User: What is the target?

Model: It is a dinitrogenase iron-molybdenum cofactor biosynthesis domain-containing protein from Chloroflexota, possibly just one domain of it.

User: The binder is a nanobody of 112 residues. Where on the target does it sit?

Target sequence: MKIAFPTNNGTTINRHFGQATHFLIVELDDNRQEISRNLVPKMHHGSHNSHNGNGHHGPHQAMFAPLQGCQIVIAGGMGSPAAQAIEQMGLTLLLTRASNINQALQAWQNNTLTNEPALVHAPGHHRH

Starting nanobody: EVQLVESGGGLVQAGGSLRLSCVASGILSDLSVLAWYRQPPGNERDWVATILRETKLYADSVKGRFTVSRDNAKNTLYLQMNSLEPEDTATYYCWDSYRRIWGQGTLVTVSS

Predicted complex (target, then binder):
């Protein structure tokens, strides 16, 4: 199974999902033990796609294409359109106040990660 | 168990170069995201650079001037710092995400 973490530095969860530059994708075996991890660039924010993005949020799958093959997204906060897009892809979304990626992963492995749905916010204005 | 020890800090004039080393007392896992952070005097610890296998990420303030690398045979993480500016003055820490450990830091002072 694969878990994705939005990040800018590969070590901490970015609190502003839309501003994250990468996903850290962790692959786990059937015993929830880590097999591998990769840093994958998040999609280009369309600045050079010459309007192929057609004006609505573009294809949500294109913005979240690196999440294909993942089962879980563990994030620190996001706008409701992003949360809806992730769930429409069939992924489980978990929201956490934990900042350290490995701390959040360990909590998930131990079934102690608390999901906090209130971390879904209106887009574009980041609260701390 | 495993400890990280930074070295190579010191006093350098603006425009100069410095190479920091972070030596682990055990094997650095290929699963580890290794990072450099820095703490300017009186300020919070800021992210500088990250390496995972061949992938390298840099804070905007150091792009083009700093290069992160690792030598797996020596269990060592490096930070090559070129074109140093007084704003780069800080204590530099390495971070091993797999073991969740910090080094004790090495001080870099850039004089104008």
């Amino acid at each position: 199974m694969k878990i994705a973490f939005p990040t800018n530095n590969g070590t901490t969860i970015n609190r502003h999902f839309g501003q994250a530059t990468h996903f850290l994708i962790v692959e786990l075996d059937d015993n929830r033990q880590e097999i591998s991890r990769n840093l994958v660039p998040k999609m280009h924010h369309g600045s050079h796609n010459s309007h192929n993005g057609n004006g609505h949020h573009g294809p949500h799958q294109a913005m979240f294409a690196p999440l294909q093959g993942c089962q879980i997204v563990i994030a620190g906060g996001m706008g409701s359109p992003a949360a809806q897009a992730i769930e429409q892809m069939g992924l489980t979304l978990l929201l956490t106040r934990a900042s350290n990626i490995n701390q959040a992963l360990q909590a998930w492995q131990n079934n102690t990660l608390t999901n906090e749905p209130a971390l879904v916010h209106a887009p574009g204005h980041h609260r701390h | 168990e495993v400890q990280l020890v930074e070295s190579g800090g010191g006093l350098v004039q603006a425009g100069g170069s410095l190479r920091l080393s972070c030596v682990a007392s055990g094997i650095l896992s290929d699963l580890s995201v290794l990072a450099w952070y820095r703490q300017p005097p009186g300020n919070e610890r800021d992210w500088v650079a990250t390496i995972l296998r061949e992938t390298k990420l840099y804070a905007d303030s150091v792009k083009g001037r700093f290069t992160v690398s690792r030598d797996n045979a020596k269990n060592t993480l490096y930070l090559q710092m070129n074109s140093l500016e007084p704003e780069d003055t800080a204590t530099y820490y390495c971070w091993d995400s797999y073991r969740r450990i910090w080094g004790q830091g090495t001080l870099v002072t850039v004089s104008s």

Model: The site spans the target's N8 to T12 loop, strand residues H22 and L24, the mostly strand stretch from E34 to L39, and N100 with the helix residues N102, Q103 and Q106. Numbering runs sequentially along each chain, without an antibody scheme. Each effect described here rests on a computer model's assessment of the interface, so structures and outcomes alike are predicted, not measured.

User: Call the best design so far the template, beginning with the starting nanobody. Each candidate makes one replacement in it. What does L57V in CDR2 do?

Model: The modelled interaction gets weaker, so the template stays. The binder's L57 rests against target N9, H22 and L39, whereas with valine the complex cannot be placed reliably. The shorter side chain may be unable to span those three residues.

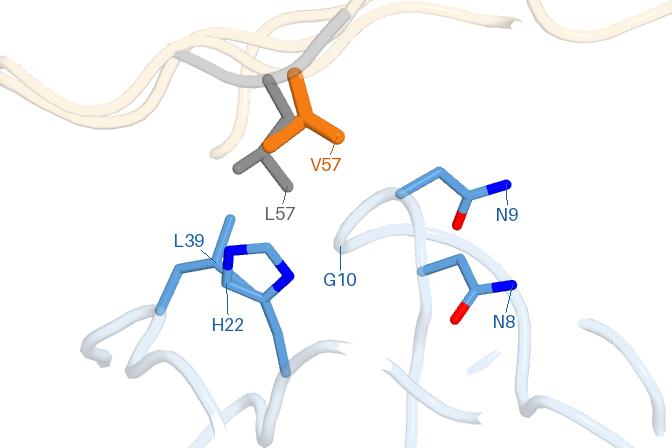
L57V near target N9, H22 and L39, with the old side chain gray, the new one orange and target residues blue. These views use one predicted model apiece and draw its polar contacts as dashes; the text goes by what most predictions agree on, which may be fewer bonds.

User: And R53G, also in CDR2?

Model: This is predicted to be harmless, though it brings no gain and is not kept. The binder's R53 hydrogen bonds to target N38 and the backbone of target R37, while glycine makes no lasting contact. Those bonds apparently add little overall, perhaps because water can satisfy the same groups.

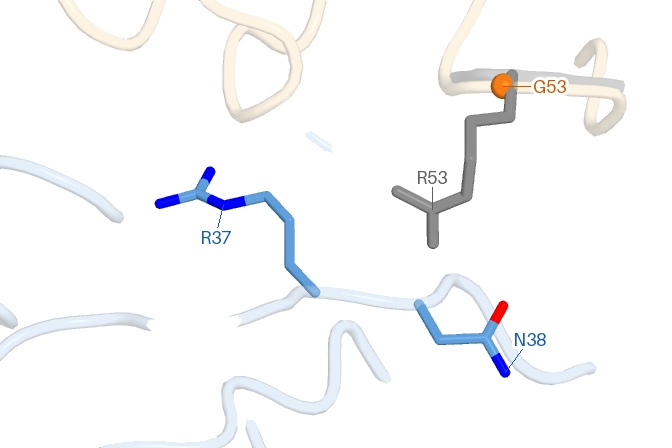
R53G beside target R37 and N38.

User: What about L31V in CDR1?

Model: The candidate ranks about the same, and leucine stays. The binder's L31 lies against target E34 and S36, and its backbone hydrogen bonds to target R37. Valine keeps only that bond, which suggests that leucine's packing on these polar residues is worth little.

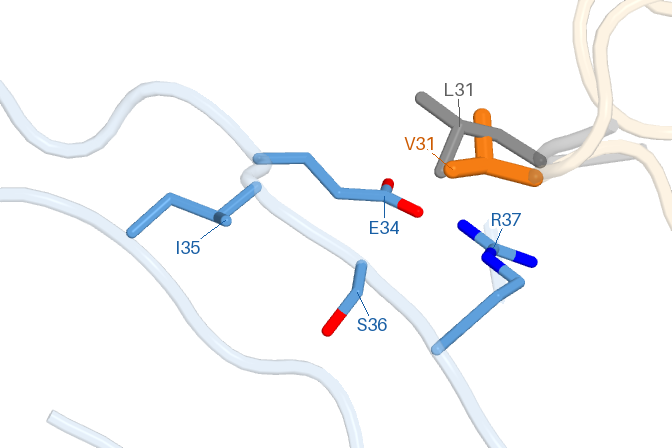
L31V along target E34, I35, S36 and R37.

User: How does Y98F in CDR3 fare?

Model: Predicted affinity is essentially unchanged, as is the template. The binder's Y98 only grazes target N102, and phenylalanine has no consistent contact. The tyrosine hydroxyl seems dispensable.

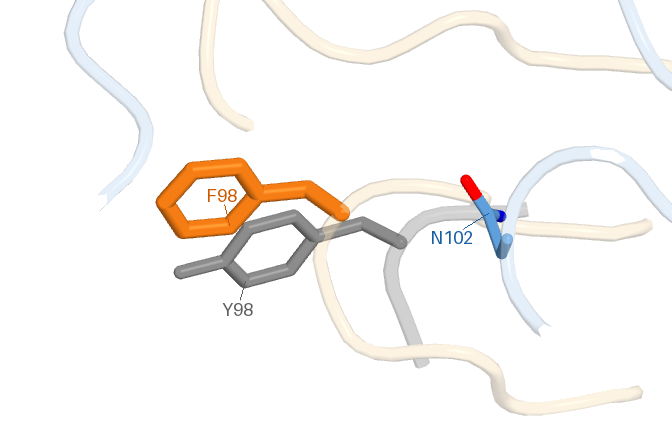
Y98F near target N102.

User: What happens with its neighbour, S97L?

Model: It is predicted to be harmful and is dropped. The binder's S97 hydrogen bonds through its backbone to target N102, but the leucine candidate has no dependable binding mode. Leucine has the same backbone groups, so the likely problem is its greasy bulk in polar surroundings.

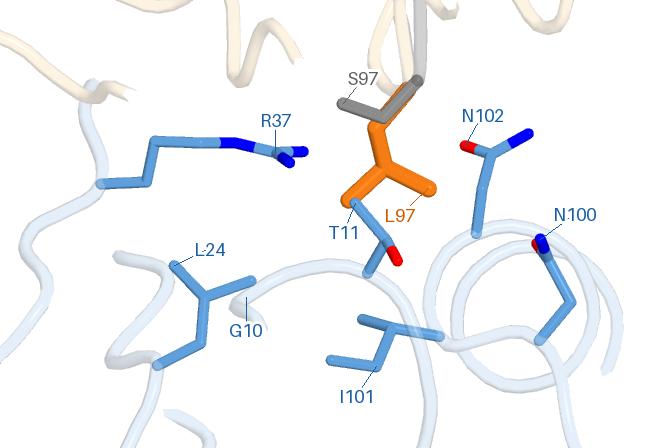
S97L among target G10, T11, R37, N100 and N102.

User: And A35R in CDR1?

Model: This candidate ranks worse, so alanine remains. The binder's A35 just brushes target T11, and with arginine the model cannot settle on an arrangement. A long, charged side chain probably finds no room against the target loop.

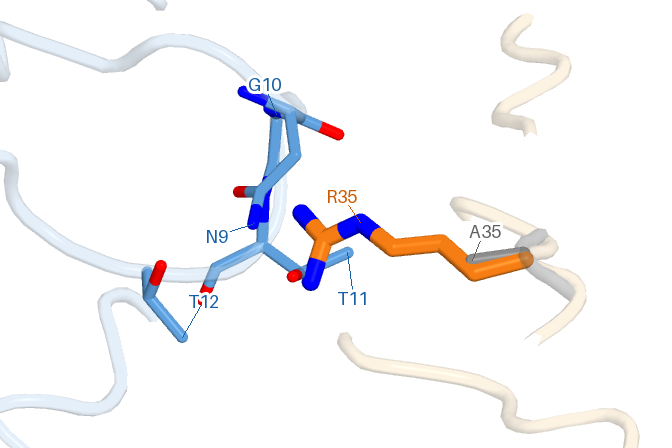
A35R laid onto the template's pose, beside target N9, G10, T11 and T12.

User: What does V33L do in the same binder loop?

Model: Predicted affinity decreases, and valine is retained. The binder's V33 sits against target G10, while the leucine version's placement is uncertain. Glycine has no side chain and lets a partner come close, so extra bulk here may hold the two proteins apart.

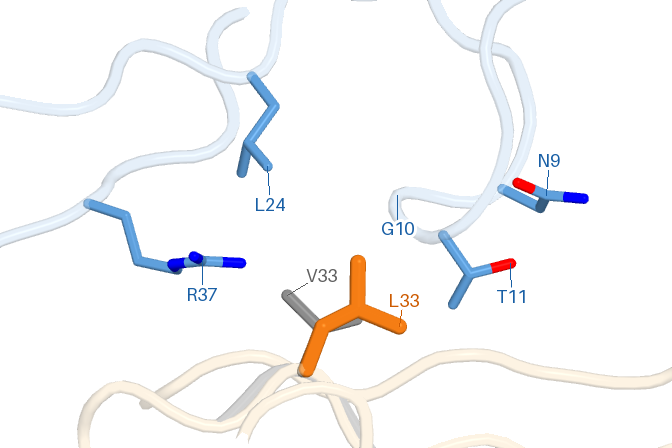
V33L superimposed on the template's pose, near target G10, T11, L24 and R37.

User: How about L57N?

Model: The modelled interaction weakens, and the template keeps leucine. Its packing against target N9, H22 and L39 gives way to an unreliable pose. Asparagine is close to leucine in size and branching, so the result suggests that nonpolar character matters here as well as reach.

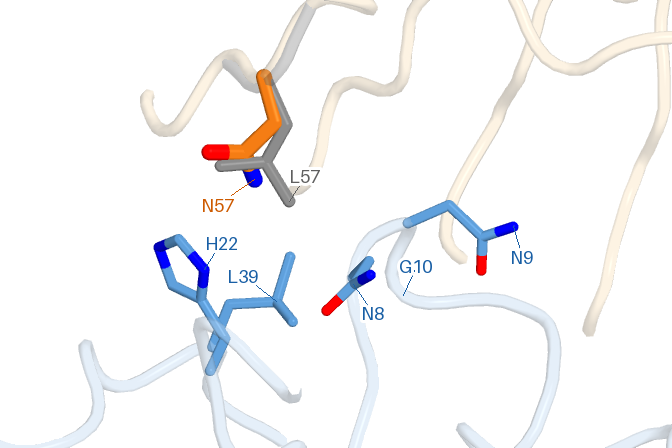
L57N laid onto the template's pose, facing target N9, H22 and L39.

User: What comes of S97R?

Model: It ranks worse and is set aside. The serine version has its backbone bond to target N102, but the arginine version yields no trustworthy complex. Leucine and arginine differ greatly in chemistry, so their shared bulk is a plausible cause, and the positive charge of nearby target R37 may also disfavor arginine.

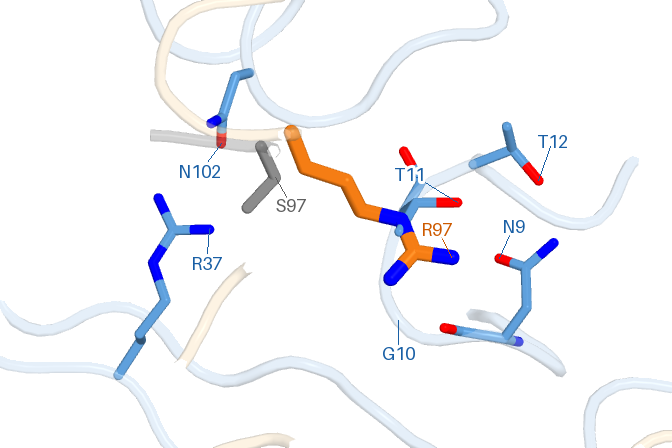
S97R overlaid on the template's pose, near target G10, T11, R37 and N102.

User: And L31N?

Model: Predicted affinity increases greatly, and this candidate becomes the template. Leucine's packing on target E34 and S36 and its backbone bond to target R37 give way to light contacts along target E34, I35, S36 and R37. Those contacts alone do not explain so large a gain. Since valine makes no difference here, one inference is that this polar strand edge prefers an amide to a hydrocarbon.

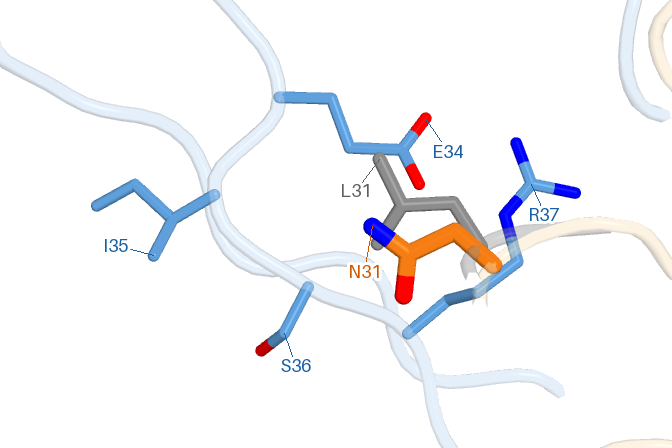
L31N alongside target E34, I35, S36 and R37.

User: What is the effect of S97N?

Model: It is predicted to be harmless but no improvement, so serine stays. In this template, the binder's S97 touches target T11 as well as bonding to target N102. Asparagine keeps the T11 contact and hydrogen bonds to both target N100 and N102. A compact polar residue seems to fit where leucine and arginine do not, although the additional bond brings no benefit.

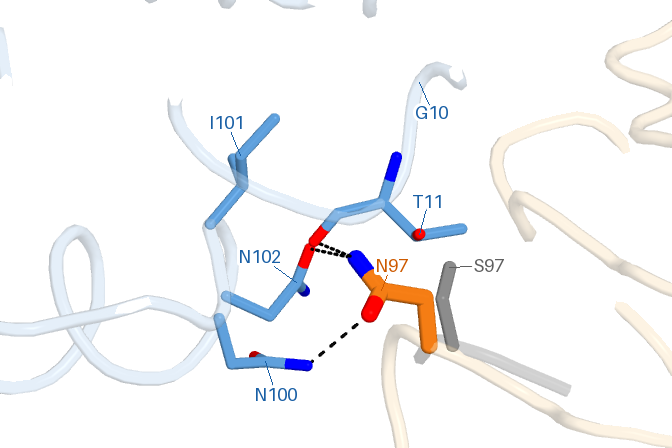
S97N with target T11, N100 and N102.

User: What about L57K?

Model: The modelled interaction gets much weaker, and lysine is rejected. In place of leucine's fit against target N9, H22 and L39, there is no convincing docked structure. Lysine has the reach, but it would probably bring a charge into a patch suited to nonpolar packing.

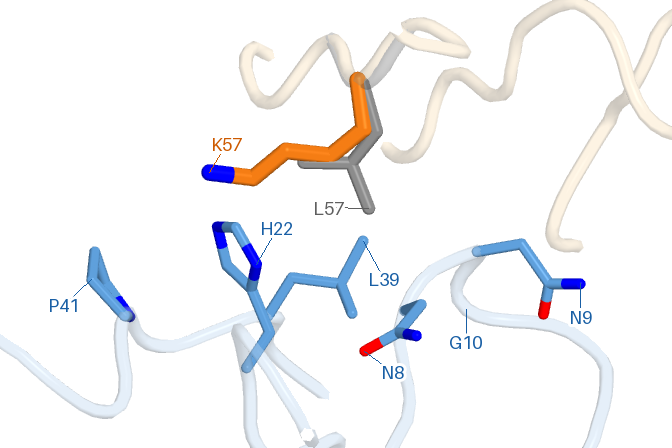
L57K laid onto the template's pose, near target N9, H22, L39 and P41.

User: How does V33I compare?

Model: It ranks worse, leaving the template as it is. The binder's V33 packs against target G10, and isoleucine extends that packing to target L24 and R37. More contact is not necessarily a better fit: as with leucine, one extra carbon may crowd the interface.

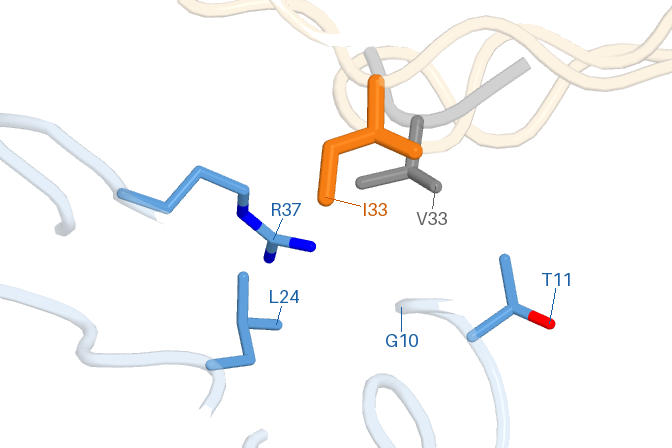
V33I among target G10, T11, L24 and R37.

User: What does Y98N do?

Model: This replacement is predicted to be helpful and joins L31N in the template. Tyrosine skims target N102, while asparagine lightly touches both target R37 and N102. Such faint contacts do not account for the gain. Given that phenylalanine changes nothing, exchanging the aromatic ring for a small polar group may suit this rim of the interface or the binder's own loop.

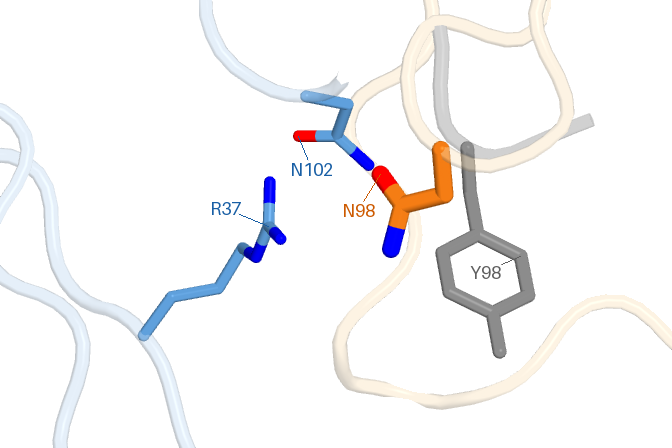
Y98N near target R37 and N102.

User: And V33I on this template?

Model: Predicted affinity decreases again, so valine stays. The binder's V33 now makes only glancing contact with target G10, T11, L24 and R37, while isoleucine presses against G10, L24 and R37. The same result on two templates supports the idea that space here is limited.

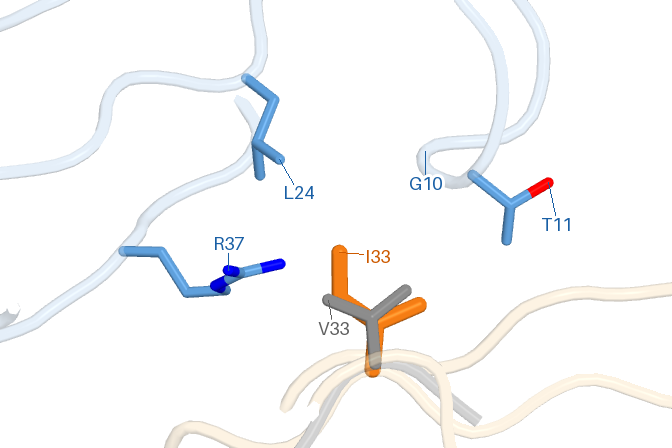
V33I with target G10, T11, L24 and R37.

User: What happens with L57F?

Model: The candidate ranks far worse and is not carried forward. Leucine nestles against target N9, H22 and L39, but phenylalanine leaves the binding mode unresolved. Being nonpolar is evidently not enough, and the rigid ring may be too large. Together with valine, asparagine and lysine, it points to a need for both leucine's shape and its chemistry.

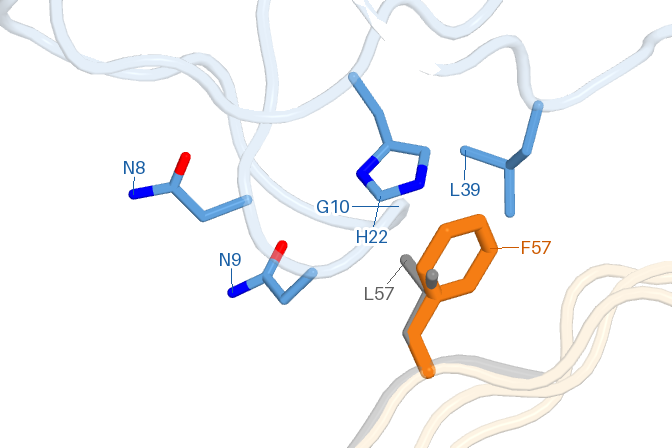
L57F superimposed on the template's pose, facing target N9, H22 and L39.

User: And K56T in CDR2?

Model: The modelled interaction holds steady, and the template keeps lysine. Neither residue makes sustained contact with the target, which probably explains why this position tolerates a change that its neighbour might not.

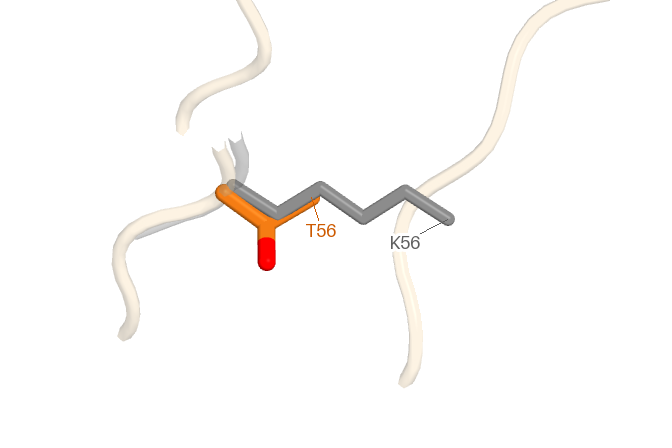
K56T, with no target residue close enough to be drawn.

User: Which design ranks best overall?

Model: The one carrying L31N and Y98N. It ranks far better than the starting nanobody, and its interface is predicted with confidence. In this structure, the binder's N31 hydrogen bonds to the backbone of target I35 and lies against target S36 and R37, consistent with an amide suiting that strand edge.

Final nanobody: EVQLVESGGGLVQAGGSLRLSCVASGILSDNSVLAWYRQPPGNERDWVATILRETKLYADSVKGRFTVSRDNAKNTLYLQMNSLEPEDTATYYCWDSNRRIWGQGTLVTVSS

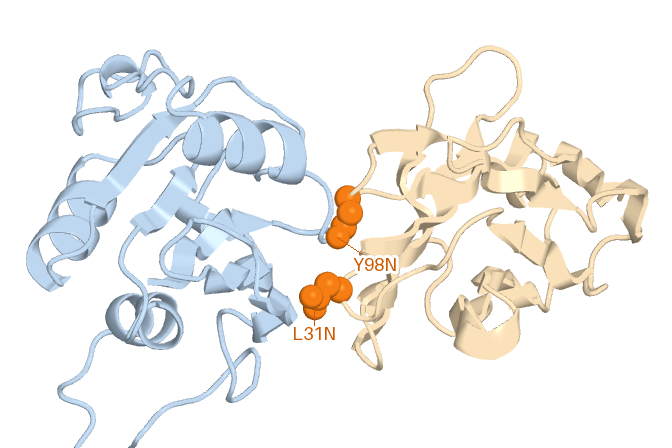
The whole final complex, with the target pale blue, the binder pale orange and the side chains that differ from the start as orange spheres.

User: So what does this target want from a binder?

Model: The predictions favor leucine at binder position 57, against target N9, H22 and L39; the smaller, polar, charged and aromatic alternatives tried all rank lower. They favor small residues facing target G10 and T11, namely valine at binder position 33, alanine at 35, and serine or asparagine at 97. At binder positions 31 and 98, they prefer asparagine to the hydrophobic and aromatic residues tried.

Other positions help carry the modelled interface but are untested. The binder's W47 and T50 meet target N9, with T50 bonding to its backbone. The binder's Y37 hydrogen bonds to target T11, and its W95 packs against the same residue. The binder's L52 covers target R37 to L39, its T55 touches target L39, and its R100 rests on target N100 and Q103. The binder's R53 and K56 each tolerate the one replacement tried.

The predictions argue against replacing the binder's L57, adding bulk opposite target G10 and T11, or assuming that an extra contact or hydrogen bond makes a better design.